User: How does a small helical binder grip a site that mixes flexible, positively charged arginine and lysine side chains with tyrosines and a proline-rich loop? The target is an HTH hxlR-type domain-containing protein from Mycobacteriaceae, and the design is a 65-residue minibinder.

Target sequence: MFVAGRHVRSRPVRDVCALQAVLAIISNKWVPAVFEHLSGATELSYGDLYRRINGASRKMLSATLRNLVRDGLVQRSPRTGPPPQRVYYRLTNLGRSLVDSLDGLHAWADSHVHVIEAARQPRAD

Starting binder: GLSFRELFRLYQYLYDEFGPDAEPQFYAVLEAMGEDLSDPEVRRRAREAIDRFDRALDEEAAAAQ

Predicted structure:
Amino acid sequence: MFVAGRHVRSRPVRDVCALQAVLAIISNKWVPAVFEHLSGATELSYGDLYRRINGASRKMLSATLRNLVRDGLVQRSPRTGPPPQRVYYRLTNLGRSLVDSLDGLHAWADSHVHVIEAARQPRAD
Amino acid sequence: GLSFRELFRLYQYLYDEFGPDAEPQFYAVLEAMGEDLSDPEVRRRAREAIDRFDRALDEEAAAAQ
Repeated sequence: MFVAGRHVRSRPVRDVCALQAVLAIISNKWVPAVFEHLSGATELSYGDLYRRINGASRKMLSATLRNLVRDGLVQRSPRTGPPPQRVYYRLTNLGRSLVDSLDGLHAWADSHVHVIEAARQPRAD
Repeated sequence: GLSFRELFRLYQYLYDEFGPDAEPQFYAVLEAMGEDLSDPEVRRRAREAIDRFDRALDEEAAAAQ
């Protein structure tokens, strides 16, 4: 069956690879935790993040931060002065915009997870 | 100089604050404390402490999986 007679304005097919690349970033379970704490502060040191994020090993947090800096979502800012020079992390404008976009998905999940869970239950017939 | 244990503890404290940037901070702190980084023995001992701590990090990460 075709939908005859309707003129639909053409929209390009979205590039699934771009969406998949972003989803891969946030699938790291420590990324949401880093985003949460950086969203609530102007900037945090490595030690601040390590103390706030329960359960992350030093290596996992270090790798997570390195990848977020590489991807331009987090900015690393060393303080000037005598050693040791404390290093601070903050969301970039790009990182902030991603966090804001994810807030919508988070709200959707909060509102609908119970529907998904209910659909998974076997029906009582 | 500092003993191996003291070098290891210093690097650990710096790693807890600096994470992946701890190594350059370690050398900077050692120099500020008066260690002569042109001395290959000083560099060797510092490298040993870093390498031992990096192995401890790998063990920590494996245990957390």

Advisor: It starts with a mix of charge pairing and packing. Binder D16 and E60 form salt bridges with target R58, binder E17 with target R51 and R86, binder D21 with target R76, and binder D58 with target K59. Binder Y15 lies against target R58, while binder F18 and helix 2 meet the target loop around P84. Every structure and effect here is computed, with no experimental confirmation. Each mutant is compared with the parent, the best design so far.

User: Do Y15R and D21H make it a better binder?

Advisor: No, a worse one by prediction. In the parent, Y15 also hydrogen-bonds to target S62, and D21 pairs with target R76. The mutant has no reliable placement, so its contacts are unknown. Adding a positive charge and removing a negative one plausibly suits this basic surface poorly.

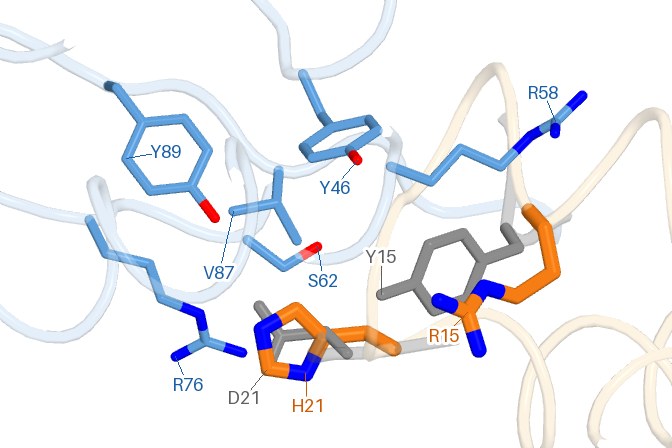
Y15R and D21H near target R58, S62 and R76, with old side chains gray, new ones orange and target residues blue. Here and below, any dashes link polar atoms that lie close in one sampled model; the description keeps to bonds found in a majority of the models.

User: Is E60D likely to hurt the interaction?

Advisor: Yes, it likely does. From helix 3, binder E60 rests against target S57 and engages both the charge and the backbone of target R58. Aspartate is one carbon shorter and may not reach as well, though the mutant's pose is too uncertain to show this.

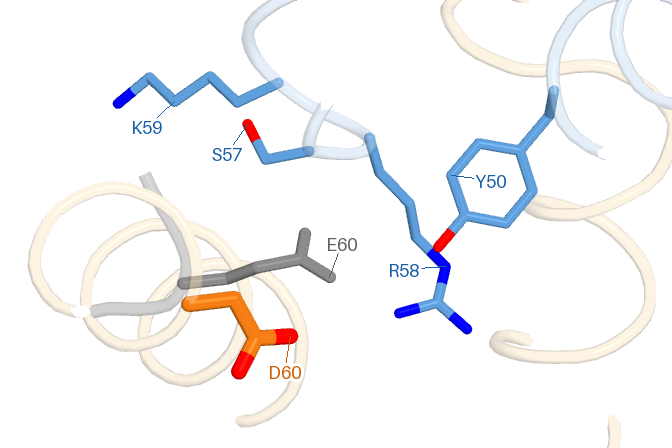
E60D beside target S57, R58 and K59.

User: Is binding diminished with Q25N and F53V?

Advisor: No, predicted binding is enhanced, and this becomes the parent. In helix 2, N25 keeps the hydrogen bond to the backbone of target Q85 and shifts its packing to target P84. In helix 3, F53 only grazes target R58, and V53 has no lasting contact. Binder D54 gains a salt bridge with target K59, and binder A64 meets target M60. Helix 3 may settle differently, but neither edit can be credited alone.

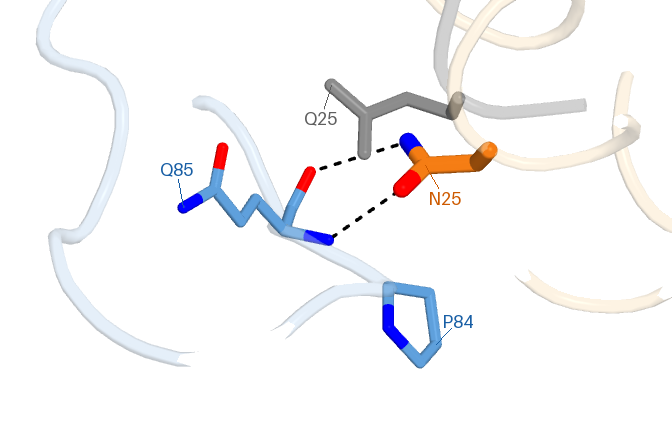
Q25N beside target P84 and Q85.

User: Do G19H and A61S improve the binder?

Advisor: No, it is predicted to be far worse, with no dependable pose. Binder G19, in the loop after helix 1, lightly touches target Y46 and S62, while A61 skims target S57, K59 and M60. Larger residues might crowd these spots, or the loop may need glycine's backbone freedom.

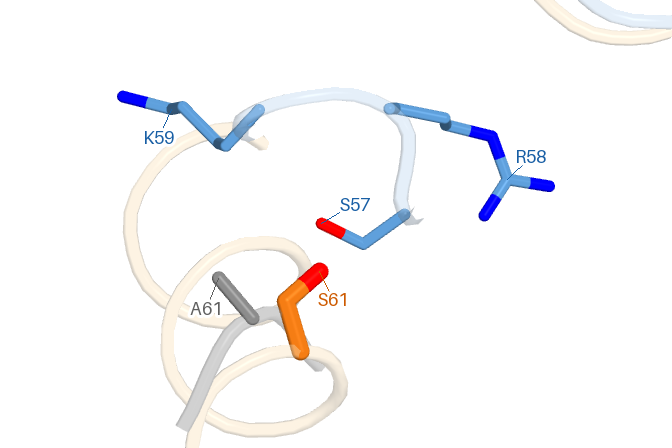
A61S laid onto the parent's pose, near target S57, R58 and K59.

User: Are E17R and A28G likely to hurt?

Advisor: No, the modelled interaction stays about the same, and the parent is kept. Binder E17's salt bridges with target R51 and R86 disappear, as does its backbone hydrogen bond to target G47, leaving R17 with only glancing contacts. Binder F18 loses target R86. G28 scarcely reaches target P83, where A28 packs, but binder V29 moves in. The contacts don't explain why reversing the charge costs so little.

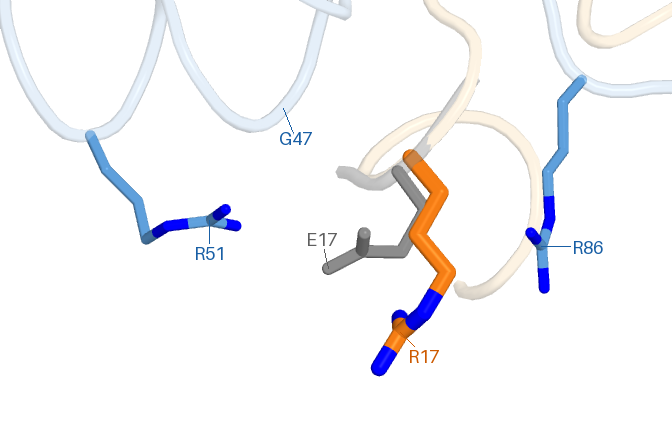
E17R near target G47, R51 and R86.

User: Is binding diminished with G19K and A61H?

Advisor: Yes, predicted binding is greatly diminished. The same small, lightly contacting residues give way to bulky ones, and no trustworthy pose emerges. Crowding is again plausible, but either position could be responsible.

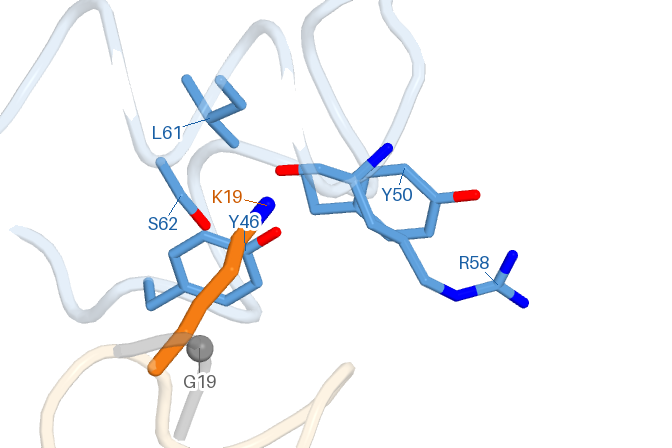
G19K laid onto the parent's pose, near target Y46, Y50 and S62.

User: Does Y13R make a better binder?

Advisor: Yes, the prediction says so, and the edit carries forward. Neither tyrosine nor arginine at this helix 1 position holds a steady contact with the target. Binder E17 gains packing against target R86, so the benefit may be indirect.

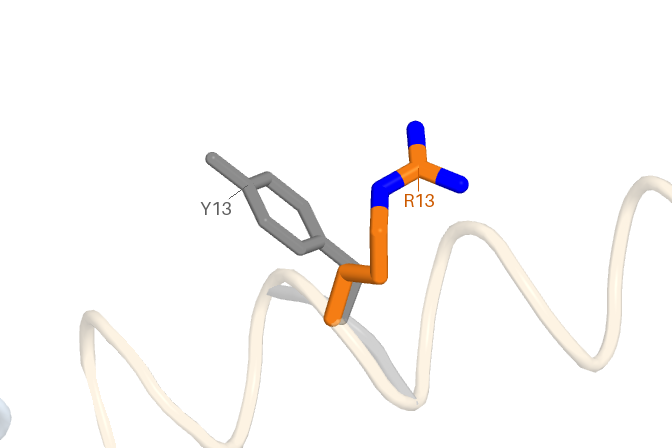
Y13R, with no target residue close enough to draw.

User: Are E60D and A63D likely to harm the interaction?

Advisor: Yes, they likely harm it. D60 merely brushes target S57 and R58, losing the glutamate's salt bridge and backbone hydrogen bond. Binder position 63 stays out of contact. Together with the result for E60D alone, this suggests that reach matters even when charge is preserved.

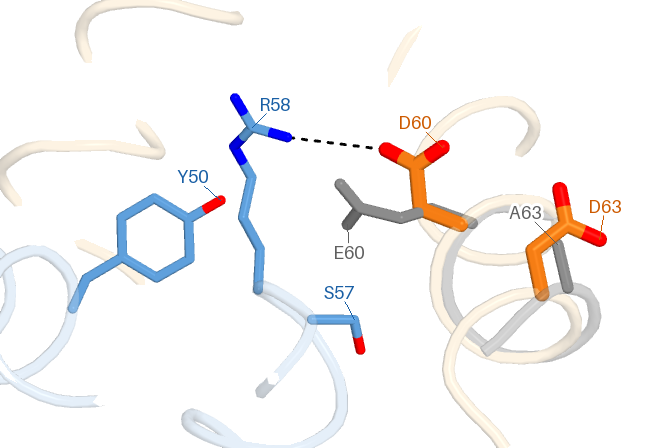
E60D and A63D, with target Y50, S57 and R58.

User: Is binding diminished with D54Q and E60Q?

Advisor: Yes, computed binding falls sharply. Q54 still hydrogen-bonds to target K59, and Q60 to target R58, but the acids' salt bridges are gone. So are E60's hold on the target backbone and binder A64's contact with target M60. Neutral amides seem poor substitutes at one or both positions.

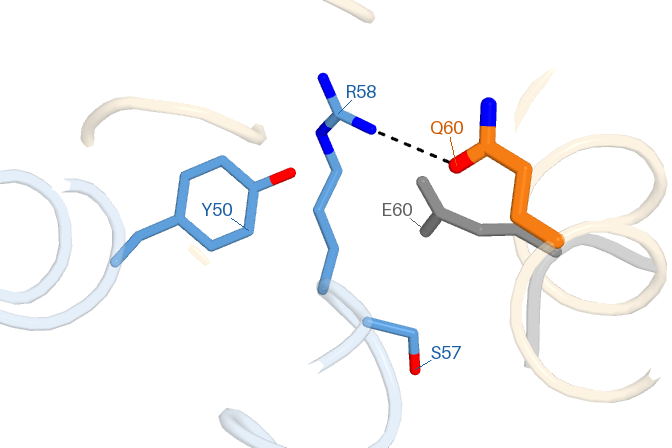
E60Q near target Y50, S57 and R58.

User: Does D21E make a better binder?

Advisor: No, a worse one as modelled. Either acid in this binder loop pairs with target R76 and lies against target V87, so the contacts don't explain the drop. The longer chain may cost more to hold in place.

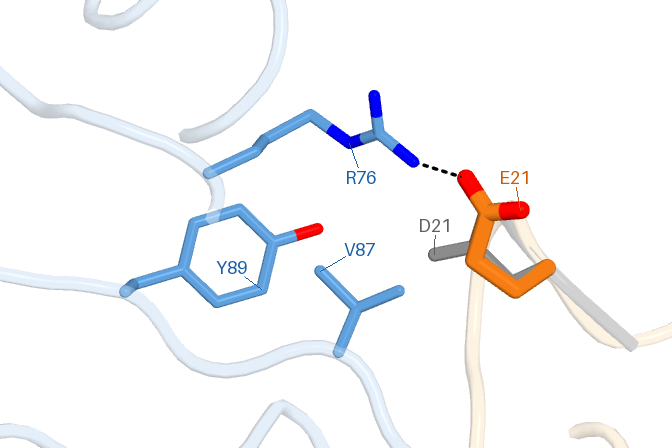
D21E beside target R76, V87 and Y89.

User: Are D16L and G19E likely to hurt?

Advisor: Yes, they are expected to hurt badly, and the mutant cannot be placed with confidence. Leucine cannot replace D16's salt bridge with target R58. Every mutant that replaces G19 fares poorly whatever the new charge, hinting that glycine matters, though another edit always accompanies it.

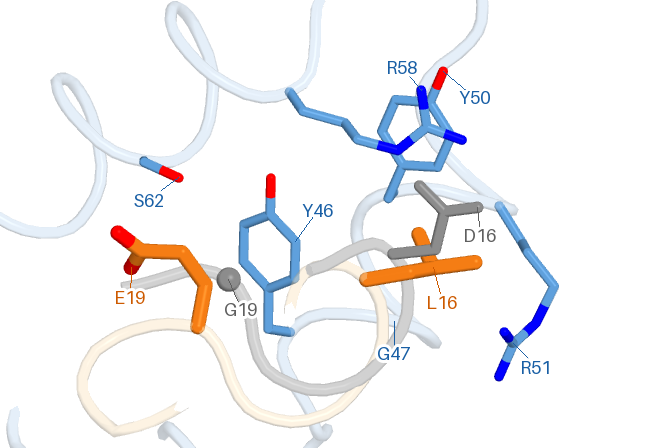
D16L and G19E near target Y46, Y50, R58 and S62.

User: Is binding diminished with F18M and D21E?

Advisor: Yes, it is predicted to diminish. Binder F18 spans target P84, Q85 and R86, whereas M18 misses Q85. E21 keeps D21's partners. Binder L14 and V29 gain contacts with the target's prolines, while binder E17 stops packing against target R86. Since D21E is unfavorable alone, methionine's share is unclear.

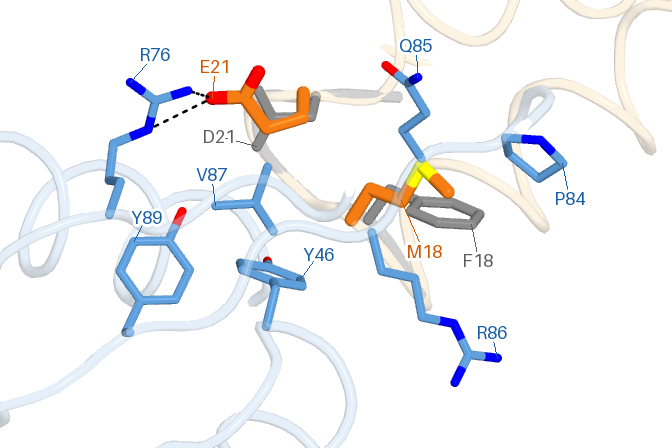
F18M and D21E near target R76, P84, Q85 and R86.

User: Do Y15R and Q65E improve the binder?

Advisor: No, the prediction is far worse and the pose unresolved. Terminal Q65 hardly touches target M60, so suspicion falls on Y15R, which trades a ring lying against target R58 for a like charge. That edit is never tested alone, however.

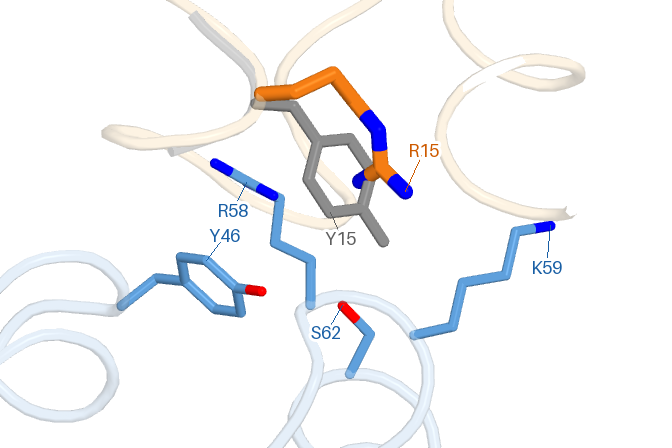
Y15R near target Y46, R58, K59 and S62.

User: Are Y15W and E60S likely to weaken the interaction?

Advisor: Yes, they likely weaken it. W15 spreads across target Y46, R58, K59 and S62 but lacks tyrosine's hydrogen bond, and S60 loses E60's hold on the target. Binder D16 gains packing with target Y50, while binder V29 loses target P84 and binder D54 its salt bridge. Broader aromatic packing apparently does not repay the losses.

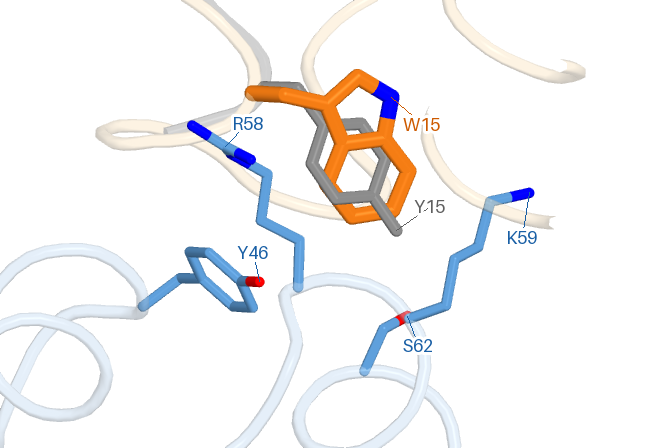
Y15W near target Y46, R58, K59 and S62.

User: Is binding diminished with E17A and D58S?

Advisor: Yes, modelled binding is much diminished. A17 gives up the salt bridges with target R51 and R86, and S58 the one with target K59, leaving only faint contacts. Because the E17R mutant holds level, losing binder D58 may be the larger cost, though nothing isolates it.

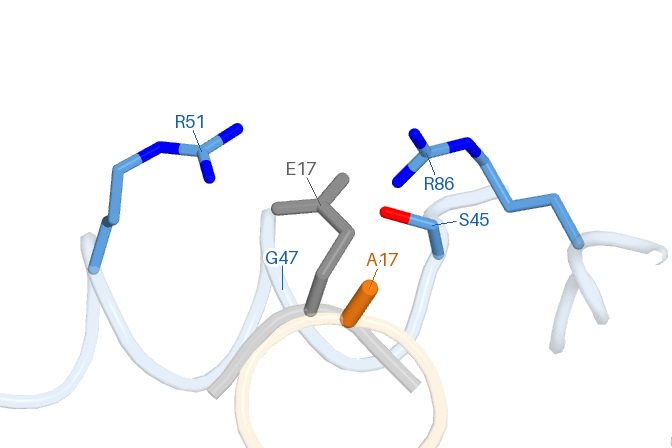
E17A near target G47, R51 and R86.

User: Do Q12D and D16S make a better binder?

Advisor: Yes, by prediction they do, and this is the new parent. Where Q12 has no stable contact, D12 forms a salt bridge and a backbone hydrogen bond with target R58. S16 trades D16's salt bridge for a hydrogen bond to that arginine and rests against target Y50. Binder D54's salt bridge and E17's packing against target R86 drop out. Moving the acid one helical turn may let helix 1 surround target R58 better.

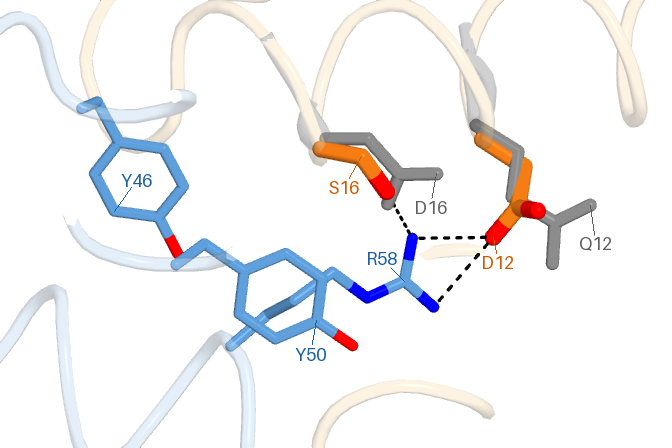
Q12D and D16S near target Y46, Y50 and R58.

User: Are E17Y and D21E likely to hurt?

Advisor: Yes, the predicted harm is large. Y17 keeps the backbone hydrogen bond to target G47 but loses the salt bridges with target R51 and R86. E21 retains D21's partners and adds a bridge to target R79, and binder A61 gains packing with target K59. D21E probably contributes, but lost charge at position 17 is an incomplete explanation, given the E17R mutant.

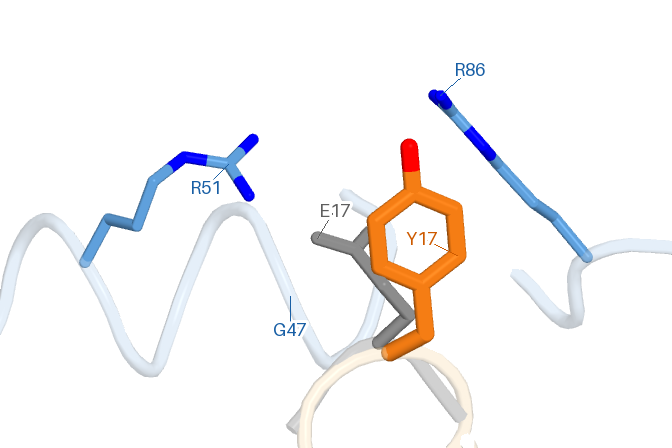
E17Y near target G47, R51 and R86.

User: Is binding diminished with F18Y and A56V?

Advisor: No, predicted binding is about the same, so the parent stays. Y18 covers target P84, Q85 and R86 as F18 does, and V56 just reaches target R58, which A56 does not. Binder E17 regains packing against target R86, while binder E60 loses target S57 and its hydrogen bond to the target backbone. These shifts may offset each other.

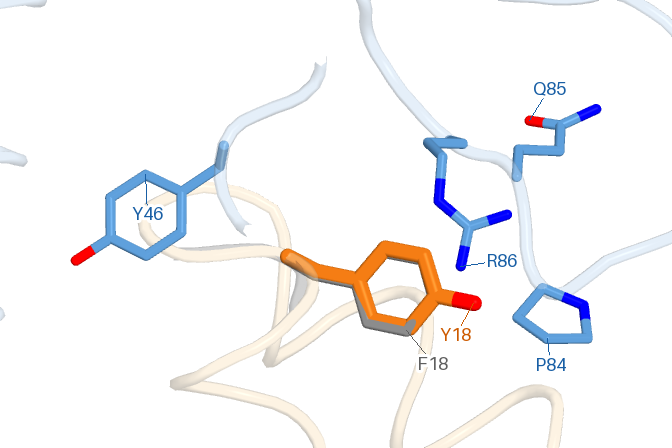
F18Y beside target P84, Q85 and R86.

User: Which design is best overall?

Advisor: The one carrying Q12D, Y13R, D16S, Q25N and F53V. It is predicted to be far better than the start, with a confidently modelled interface.

Final binder: GLSFRELFRLYDRLYSEFGPDAEPNFYAVLEAMGEDLSDPEVRRRAREAIDRVDRALDEEAAAAQ

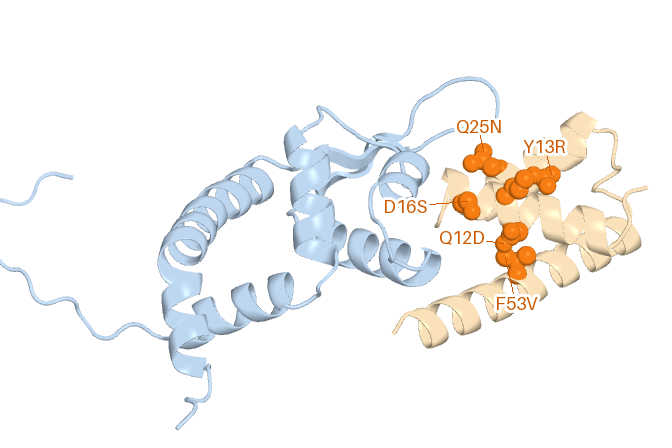
The final complex, with the target pale blue, the binder pale orange and side chains that differ from the start as orange spheres.

User: What does this target want from a binder?

Advisor: The predictions favor acids of suitable length and placement. Target R58 is the hub, surrounded by binder D12, Y15, S16 and E60. The clearest preferences, from single edits, are glutamate over aspartate at binder position 60, aspartate over glutamate at 21 facing target R76, and arginine over tyrosine at 13, off the interface.

Paired edits less firmly support binder D58 against target K59, along with an aromatic ring at binder position 18 and asparagine at 25 against the target's proline-rich loop. Binder E17 is worth keeping opposite target R51 and R86, although its evidence is mixed. The predictions argue against arginine at binder position 15, a shorter or neutral side chain at 60, and enlarging G19 or A61.